Q: The target is an LpdD-like chaperone-like domain-containing protein from Bacillota, possibly just one domain of it: MTRYMILIERQIGRIALRLQMIRMGIDACVTLSGGERHHLGAVAVAQIWESLTGEDKLSATISNITLPGHKEDELARKAAARLSAALAANVVVCCGIHLDNIALAEINETEIMVMDMMDELIAAINT

The starting binder is a nanobody, numbered sequentially along its chain: QVQLVESGGGLVQPGGSLRLSCAASGFTLSDQLSSWVRQAPGEGFEWVSSILRSGRVVDGDSAKGRFTTSRDDAKNTLYLQMSNLQPEDTGVYYCATFDVDDDGTASYSWGQGTQVTVSS

Predicted structure:
Amino acid sequence: MTRYMILIERQIGRIALRLQMIRMGIDACVTLSGGERHHLGAVAVAQIWESLTGEDKLSATISNITLPGHKEDELARKAAARLSAALAANVVVCCGIHLDNIALAEINETEIMVMDMMDELIAAINT
Amino acid sequence: QVQLVESGGGLVQPGGSLRLSCAASGFTLSDQLSSWVRQAPGEGFEWVSSILRSGRVVDGDSAKGRFTTSRDDAKNTLYLQMSNLQPEDTGVYYCATFDVDDDGTASYSWGQGTQVTVSS
């Protein structure tokens, strides 16, 4: 059974994140938001292509739109690439995470949380 | 050479227990999303559970309350502890792993499976 919508929420300290996926046929649209302000910081699109090298491998092209001053573009890119490979489909990830005076440790924790939430999403899709 | 080898299957009576093992070689199991998947005769694959790279476990409906998934990083081995087994749990149990590297290349591995038979 393929789920059309999945919502995952997590909080560690003041880092509160929400990941939501909506299927568009075999493709997926994902929002990844959190922190203290609602905004959009980055969008990453992963487009899947079949390789013509004879090994039947998938390749992805990643396109980004970023706003200055944050690493949301790298995070959005990583999330889109991983989900696109897992679904064998095109994926967009819209990412907006803002925490005032964010420390380096909090940036690292946020990335760990996001990638773990993506793996939880990937596991849940198989139900 | 990448390899996954399942073991621990067998014949049990309803209500019985089994512990399945999946030994990995050629890669580090904790770097990948790992899953137990089963297939009953003449049916498709059913996801049983996954263990994330963080160690967090996500159970499918068939596993909740009865099966426990774990990973021993020192032994590079995935486990499935099954309890209160019923005839509908009969099937071949596989471990499978999934990862995507920094270049966007997917990596999949499956074992040969181990047979679990629950009969009265």

Where do they meet?

A: Mostly on the target's helices. The nanobody's CDR2 faces acidic D116, D119 and E120, CDR1 touches I122, and CDR3 covers R82, A85 and A86. Framework W47 rests against target A123, N126 and T127. All structures and outcomes here are computed predictions, untested by experiment.

Q: Binder L33, in CDR1, rests against target I122. Would L33I be a step backward?

A: Yes, predicted binding worsens sharply, and no reliable pose emerges. The lone starting contact doesn't explain why such a conservative substitution costs so much.

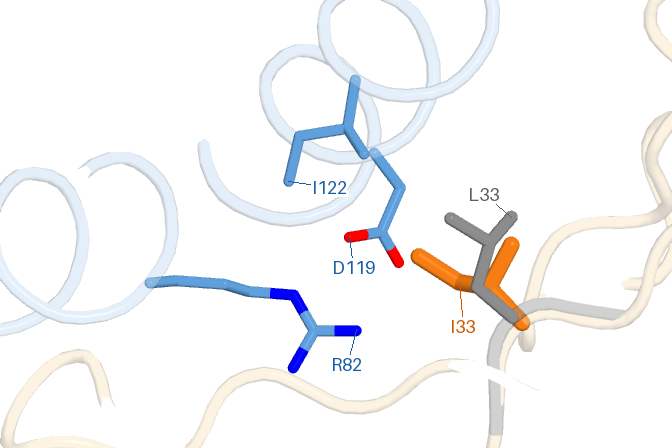
L33I overlaid on the earlier pose near target R82, D119 and I122, with the old side chain gray, the new one orange and target residues blue. Only one of the repeated predictions is pictured each time, with dashes for its possible hydrogen bonds; the text counts only contacts that most of the models share.

Q: Binder A106, in CDR3, only grazes target A85. Does pairing A106G with L33I make the starting binder stickier?

A: No, it is predicted to be far less sticky, again without a dependable pose. Glycine's extra flexibility evidently doesn't rescue L33I.

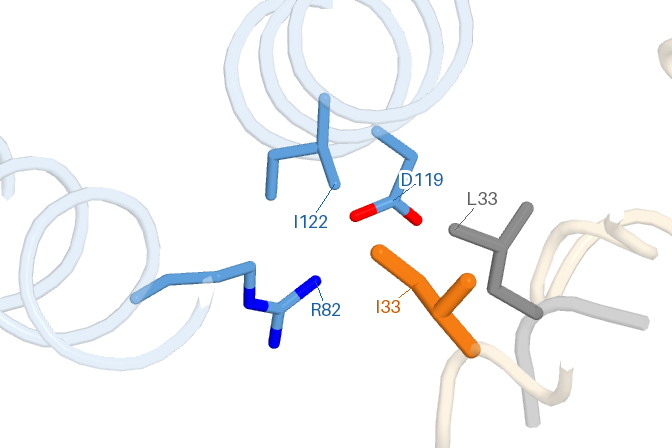
L33I beside target R82, D119 and I122.

Q: Binder F98, in CDR3, lies against target A86. What does F98H do to binding?

A: It greatly weakens predicted binding, leaving the pose uncertain. Histidine is smaller and more polar, and probably covers this nonpolar spot poorly.

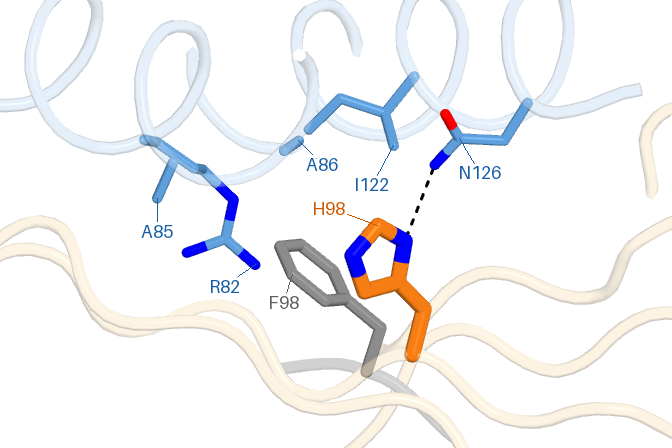
F98H among target R82, A85, A86, I122 and N126.

Q: Next to F98 and its A86 contact, binder D99 forms a salt bridge with target R82. F98P with D99V: tighter, looser or the same?

A: Much looser in the prediction, with no trustworthy pose. Proline removes the aromatic ring and constrains the backbone, while valine removes the charge. Their effects can't be separated here.

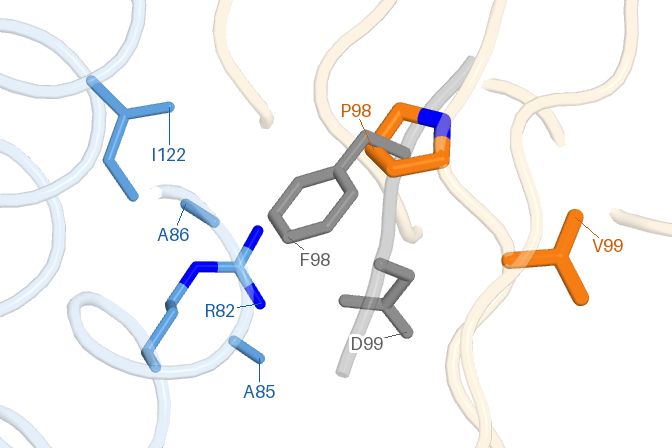
F98P and D99V overlaid on the earlier pose near target R82, A85, A86 and I122.

Q: Binder R53, in CDR2, pairs with target D119 but sits near the like-charged R82, while A106 grazes A85. Does R53W with A106M reduce affinity?

A: Yes, computed affinity falls steeply, and no convincing pose remains. Losing the salt bridge may outweigh any relief from repulsion, or either bulky newcomer may not fit.

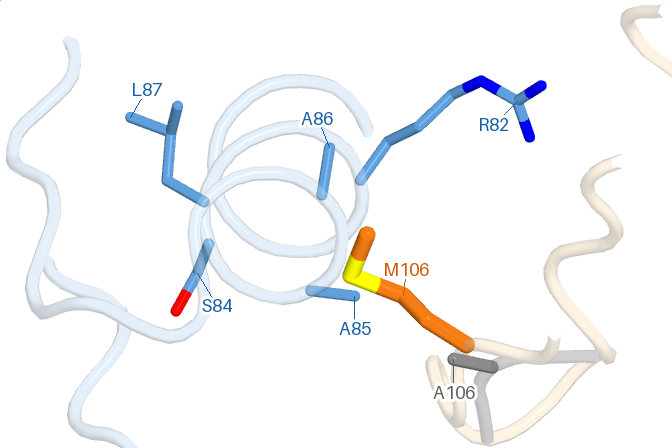
A106M overlaid on the earlier pose near target R82, A85 and A86.

Q: Binder Q32, in CDR1, has no steady target contact, and L33 touches I122. Would Q32R with L33I be a step backward?

A: No, a predicted step forward, and it becomes the running best. I33 touches both D119 and I122 on the target, while R32 makes no lasting contact. Since L33I alone fares badly, Q32R makes the difference in this pairing. It may shape the loop or complement the acidic surface from a distance, but the contacts don't say.

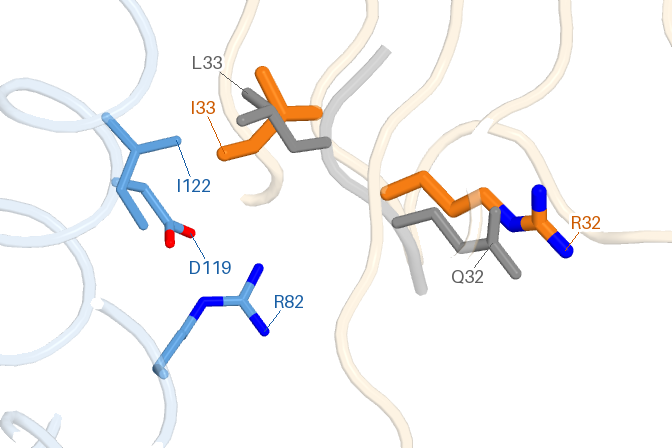
Q32R and L33I with target R82, D119 and I122.

Q: With binder I33 now against target D119 and I122, does I33W make the running best stickier?

A: No, far less sticky by prediction, with no settled pose. Tryptophan is probably too large for the space beside this helix.

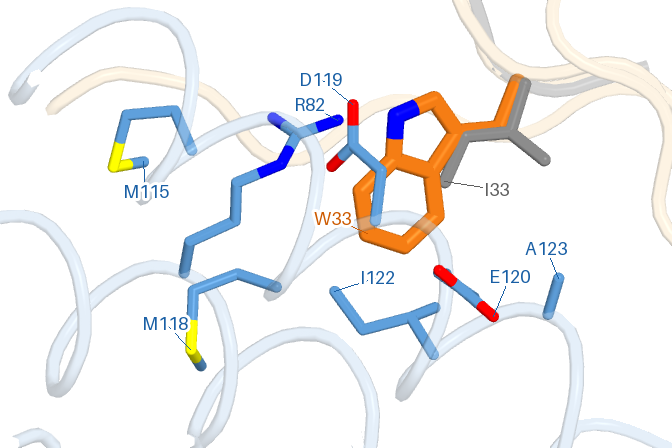
I33W overlaid on the earlier pose near target R82, D119, I122 and A123.

Q: Binder L52, in CDR2, lies against target D119 and E120, and D99 pairs with R82. What does L52I with D99T do to binding?

A: It strengthens predicted binding, and both substitutions carry forward. I52 keeps the same neighbors, T99 has no steady contact, and binder R56 gains packing and a salt bridge with target E120. That new pairing may explain the gain, though neither substitution can be credited alone. The salt bridge to R82 appears dispensable here.

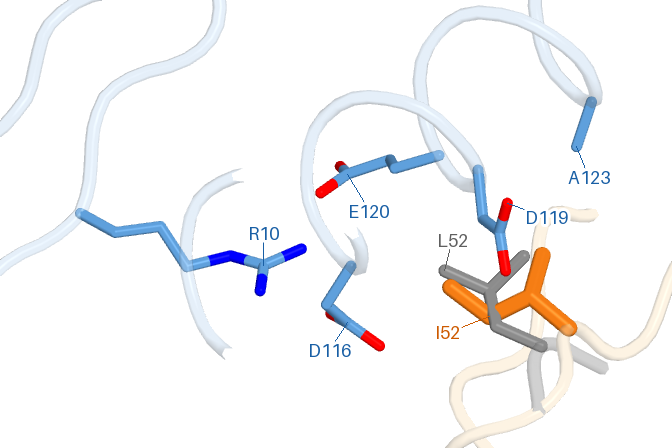
L52I near target D116, D119, E120 and A123.

Q: In the running best, CDR3 residue Y108 hydrogen-bonds to the backbone of target A86. What is the verdict on Y108R?

A: Tighter, as modelled, so it joins the running best. R108 keeps that hydrogen bond. Arginine's reach and hydrogen-bond donors could suit a backbone carbonyl, but the unchanged contact doesn't explain the gain.

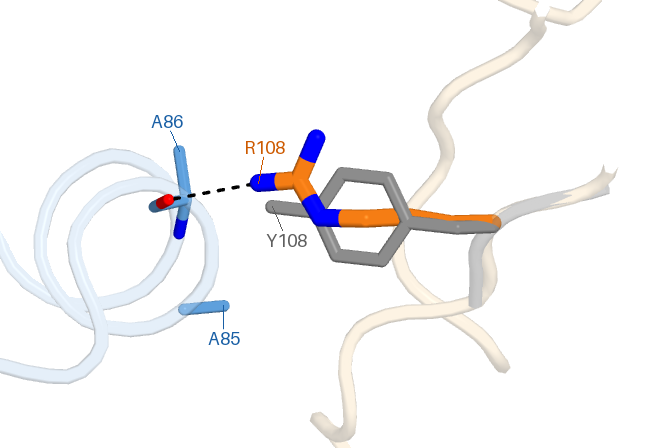
Y108R beside target A85 and A86.

Q: Binder F98 now contacts target A85, A86 and I122, and T105, also in CDR3, touches K57. Does F98Y with T105V reduce affinity?

A: Yes, predicted affinity drops heavily, and the pose becomes unreliable. Tyrosine's hydroxyl may be unwelcome in that nonpolar patch, though the loss of threonine's hydroxyl could also matter.

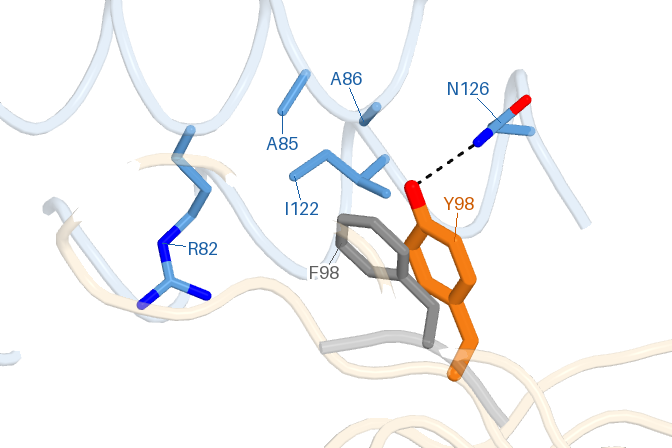
F98Y among target R82, A85, A86, I122 and N126.

Q: Binder S54, in CDR2, hydrogen-bonds to target D116. Would S54D be a step backward?

A: Yes, a large one in the prediction, with no credible pose. Replacing a hydrogen-bond donor with a negative charge probably repels D116.

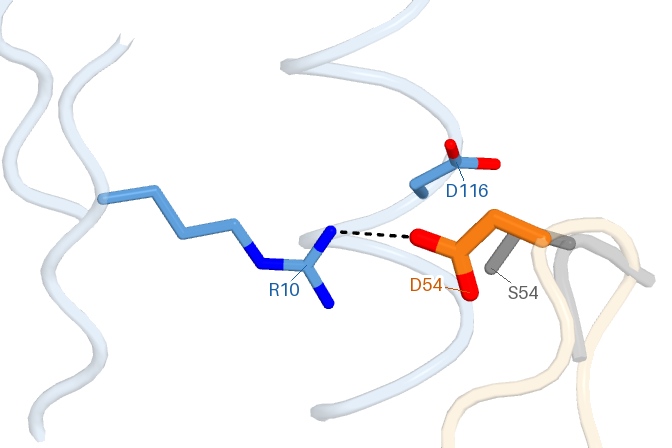
S54D near target R10 and D116.

Q: Binder I33 touches target D119 and I122, and I52 touches D119 and E120. Does I33K with I52N make the binder stickier?

A: No, it is expected to be much less sticky, and no clear pose emerges. Despite the nearby acids, these positions may need nonpolar packing more than polar partners. Either substitution could be responsible.

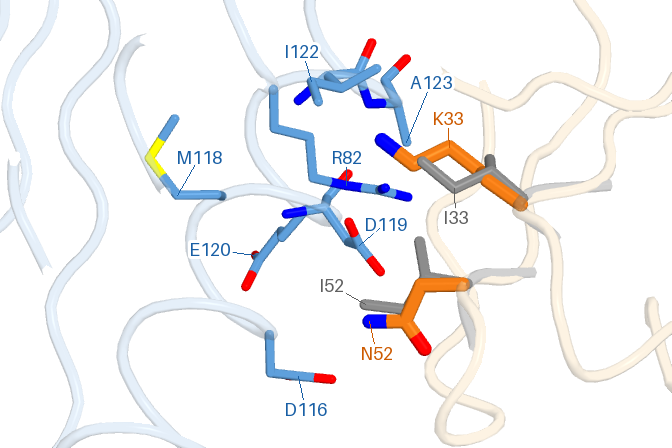
I33K and I52N overlaid on the earlier pose near target D119, E120 and I122.

Q: Binder F98 covers target A85, A86 and I122, and T105 meets K57. What does F98K with T105V do to binding?

A: It weakens predicted binding, and the pose shifts. K98 only brushes target A86, I122 and N126, while V105 skims K57, L58, S59 and A85. Binder V100 gains contact with A86, and D102 gains packing on target K78 and a backbone hydrogen bond with R77. These apparently don't replace the lost packing. The setback is milder than with F98Y and T105V, perhaps because flexible lysine can move aside.

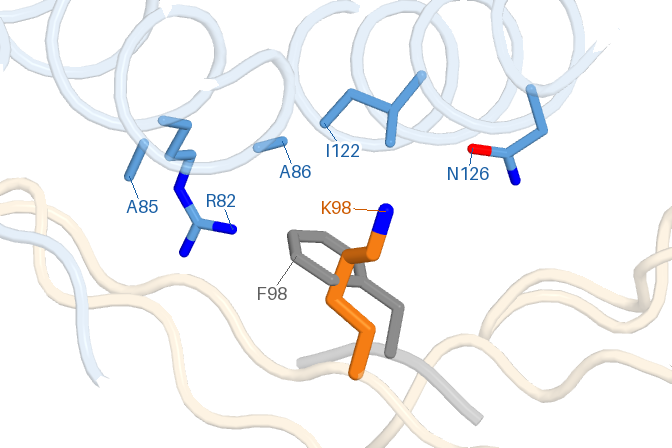
F98K among target R82, A85, A86, I122 and N126.

Q: Binder A106 sits against target A85 in the running best. Is A106V tighter, looser or the same?

A: Far looser, as computed. V106 still touches A85, but binder F98 no longer does. The branched side chain may crowd the ring away from that contact.

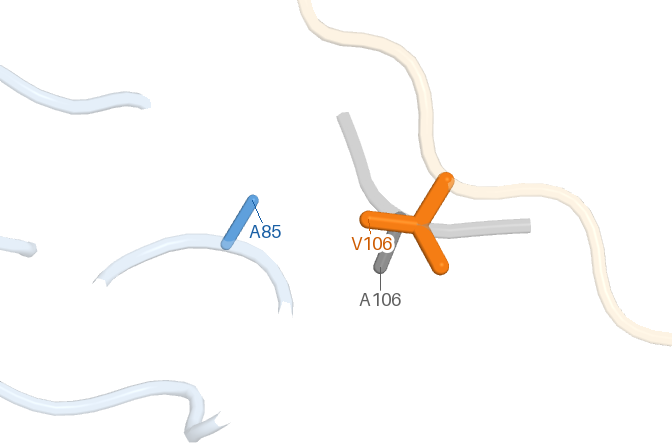
A106V beside target A85.

Q: Binder I52 contacts target D119 and E120, and V100, in CDR3, contacts R82 and A85. Does I52F with V100Q reduce affinity?

A: Yes, modelled affinity falls sharply, without a well-defined pose. Phenylalanine may be too bulky, or glutamine too long and polar; the pair leaves this unresolved.

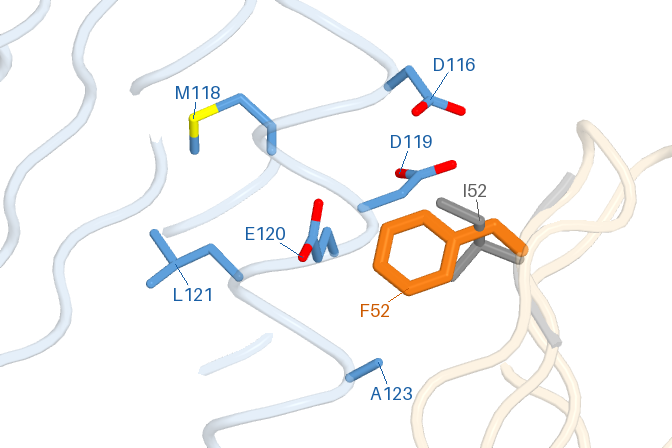
I52F overlaid on the earlier pose near target D116, D119, E120 and A123.

Q: Which design is best overall?

A: The one carrying Q32R, L33I, L52I, D99T and Y108R. It is predicted to bind far better than the start, with moderate confidence in its interface: QVQLVESGGGLVQPGGSLRLSCAASGFTLSDRISSWVRQAPGEGFEWVSSIIRSGRVVDGDSAKGRFTTSRDDAKNTLYLQMSNLQPEDTGVYYCATFTVDDDGTASRSWGQGTQVTVSS

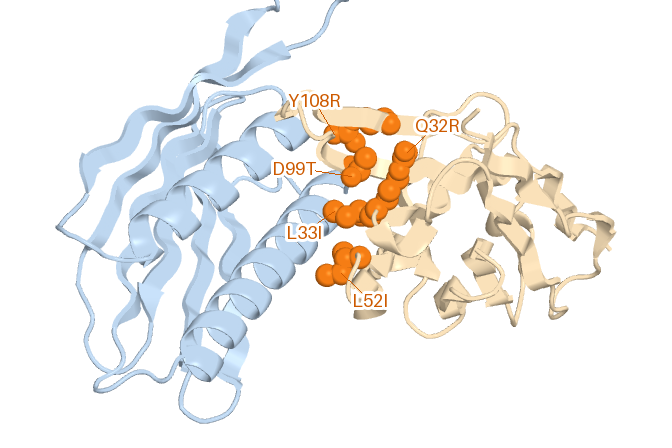
The final complex, with the target pale blue, the binder pale orange and side chains that differ from the start as orange spheres.

Q: What does this target want from a binder?

A: The predictions favor positive charges and hydrogen-bond donors facing its acidic helix: binder R53 at target D119, S54 at D116, and R56 at D116 and E120. Beside them, they favor medium-sized aliphatic side chains at binder positions 33 and 52, with I33 succeeding only alongside R32. Binder W47 and V58 extend the packing toward the end of that helix.

Around target A85, A86 and I122, they favor phenylalanine at binder position 98, flanked by compact V100 and A106, with R108 reaching the A86 backbone. Position 99 need not be acidic.

They disfavor a negative charge at binder position 54, extra bulk at 33 or 106, and every tested replacement of F98. Polar or aromatic side chains at 52 also look risky, though they appear only alongside other substitutions.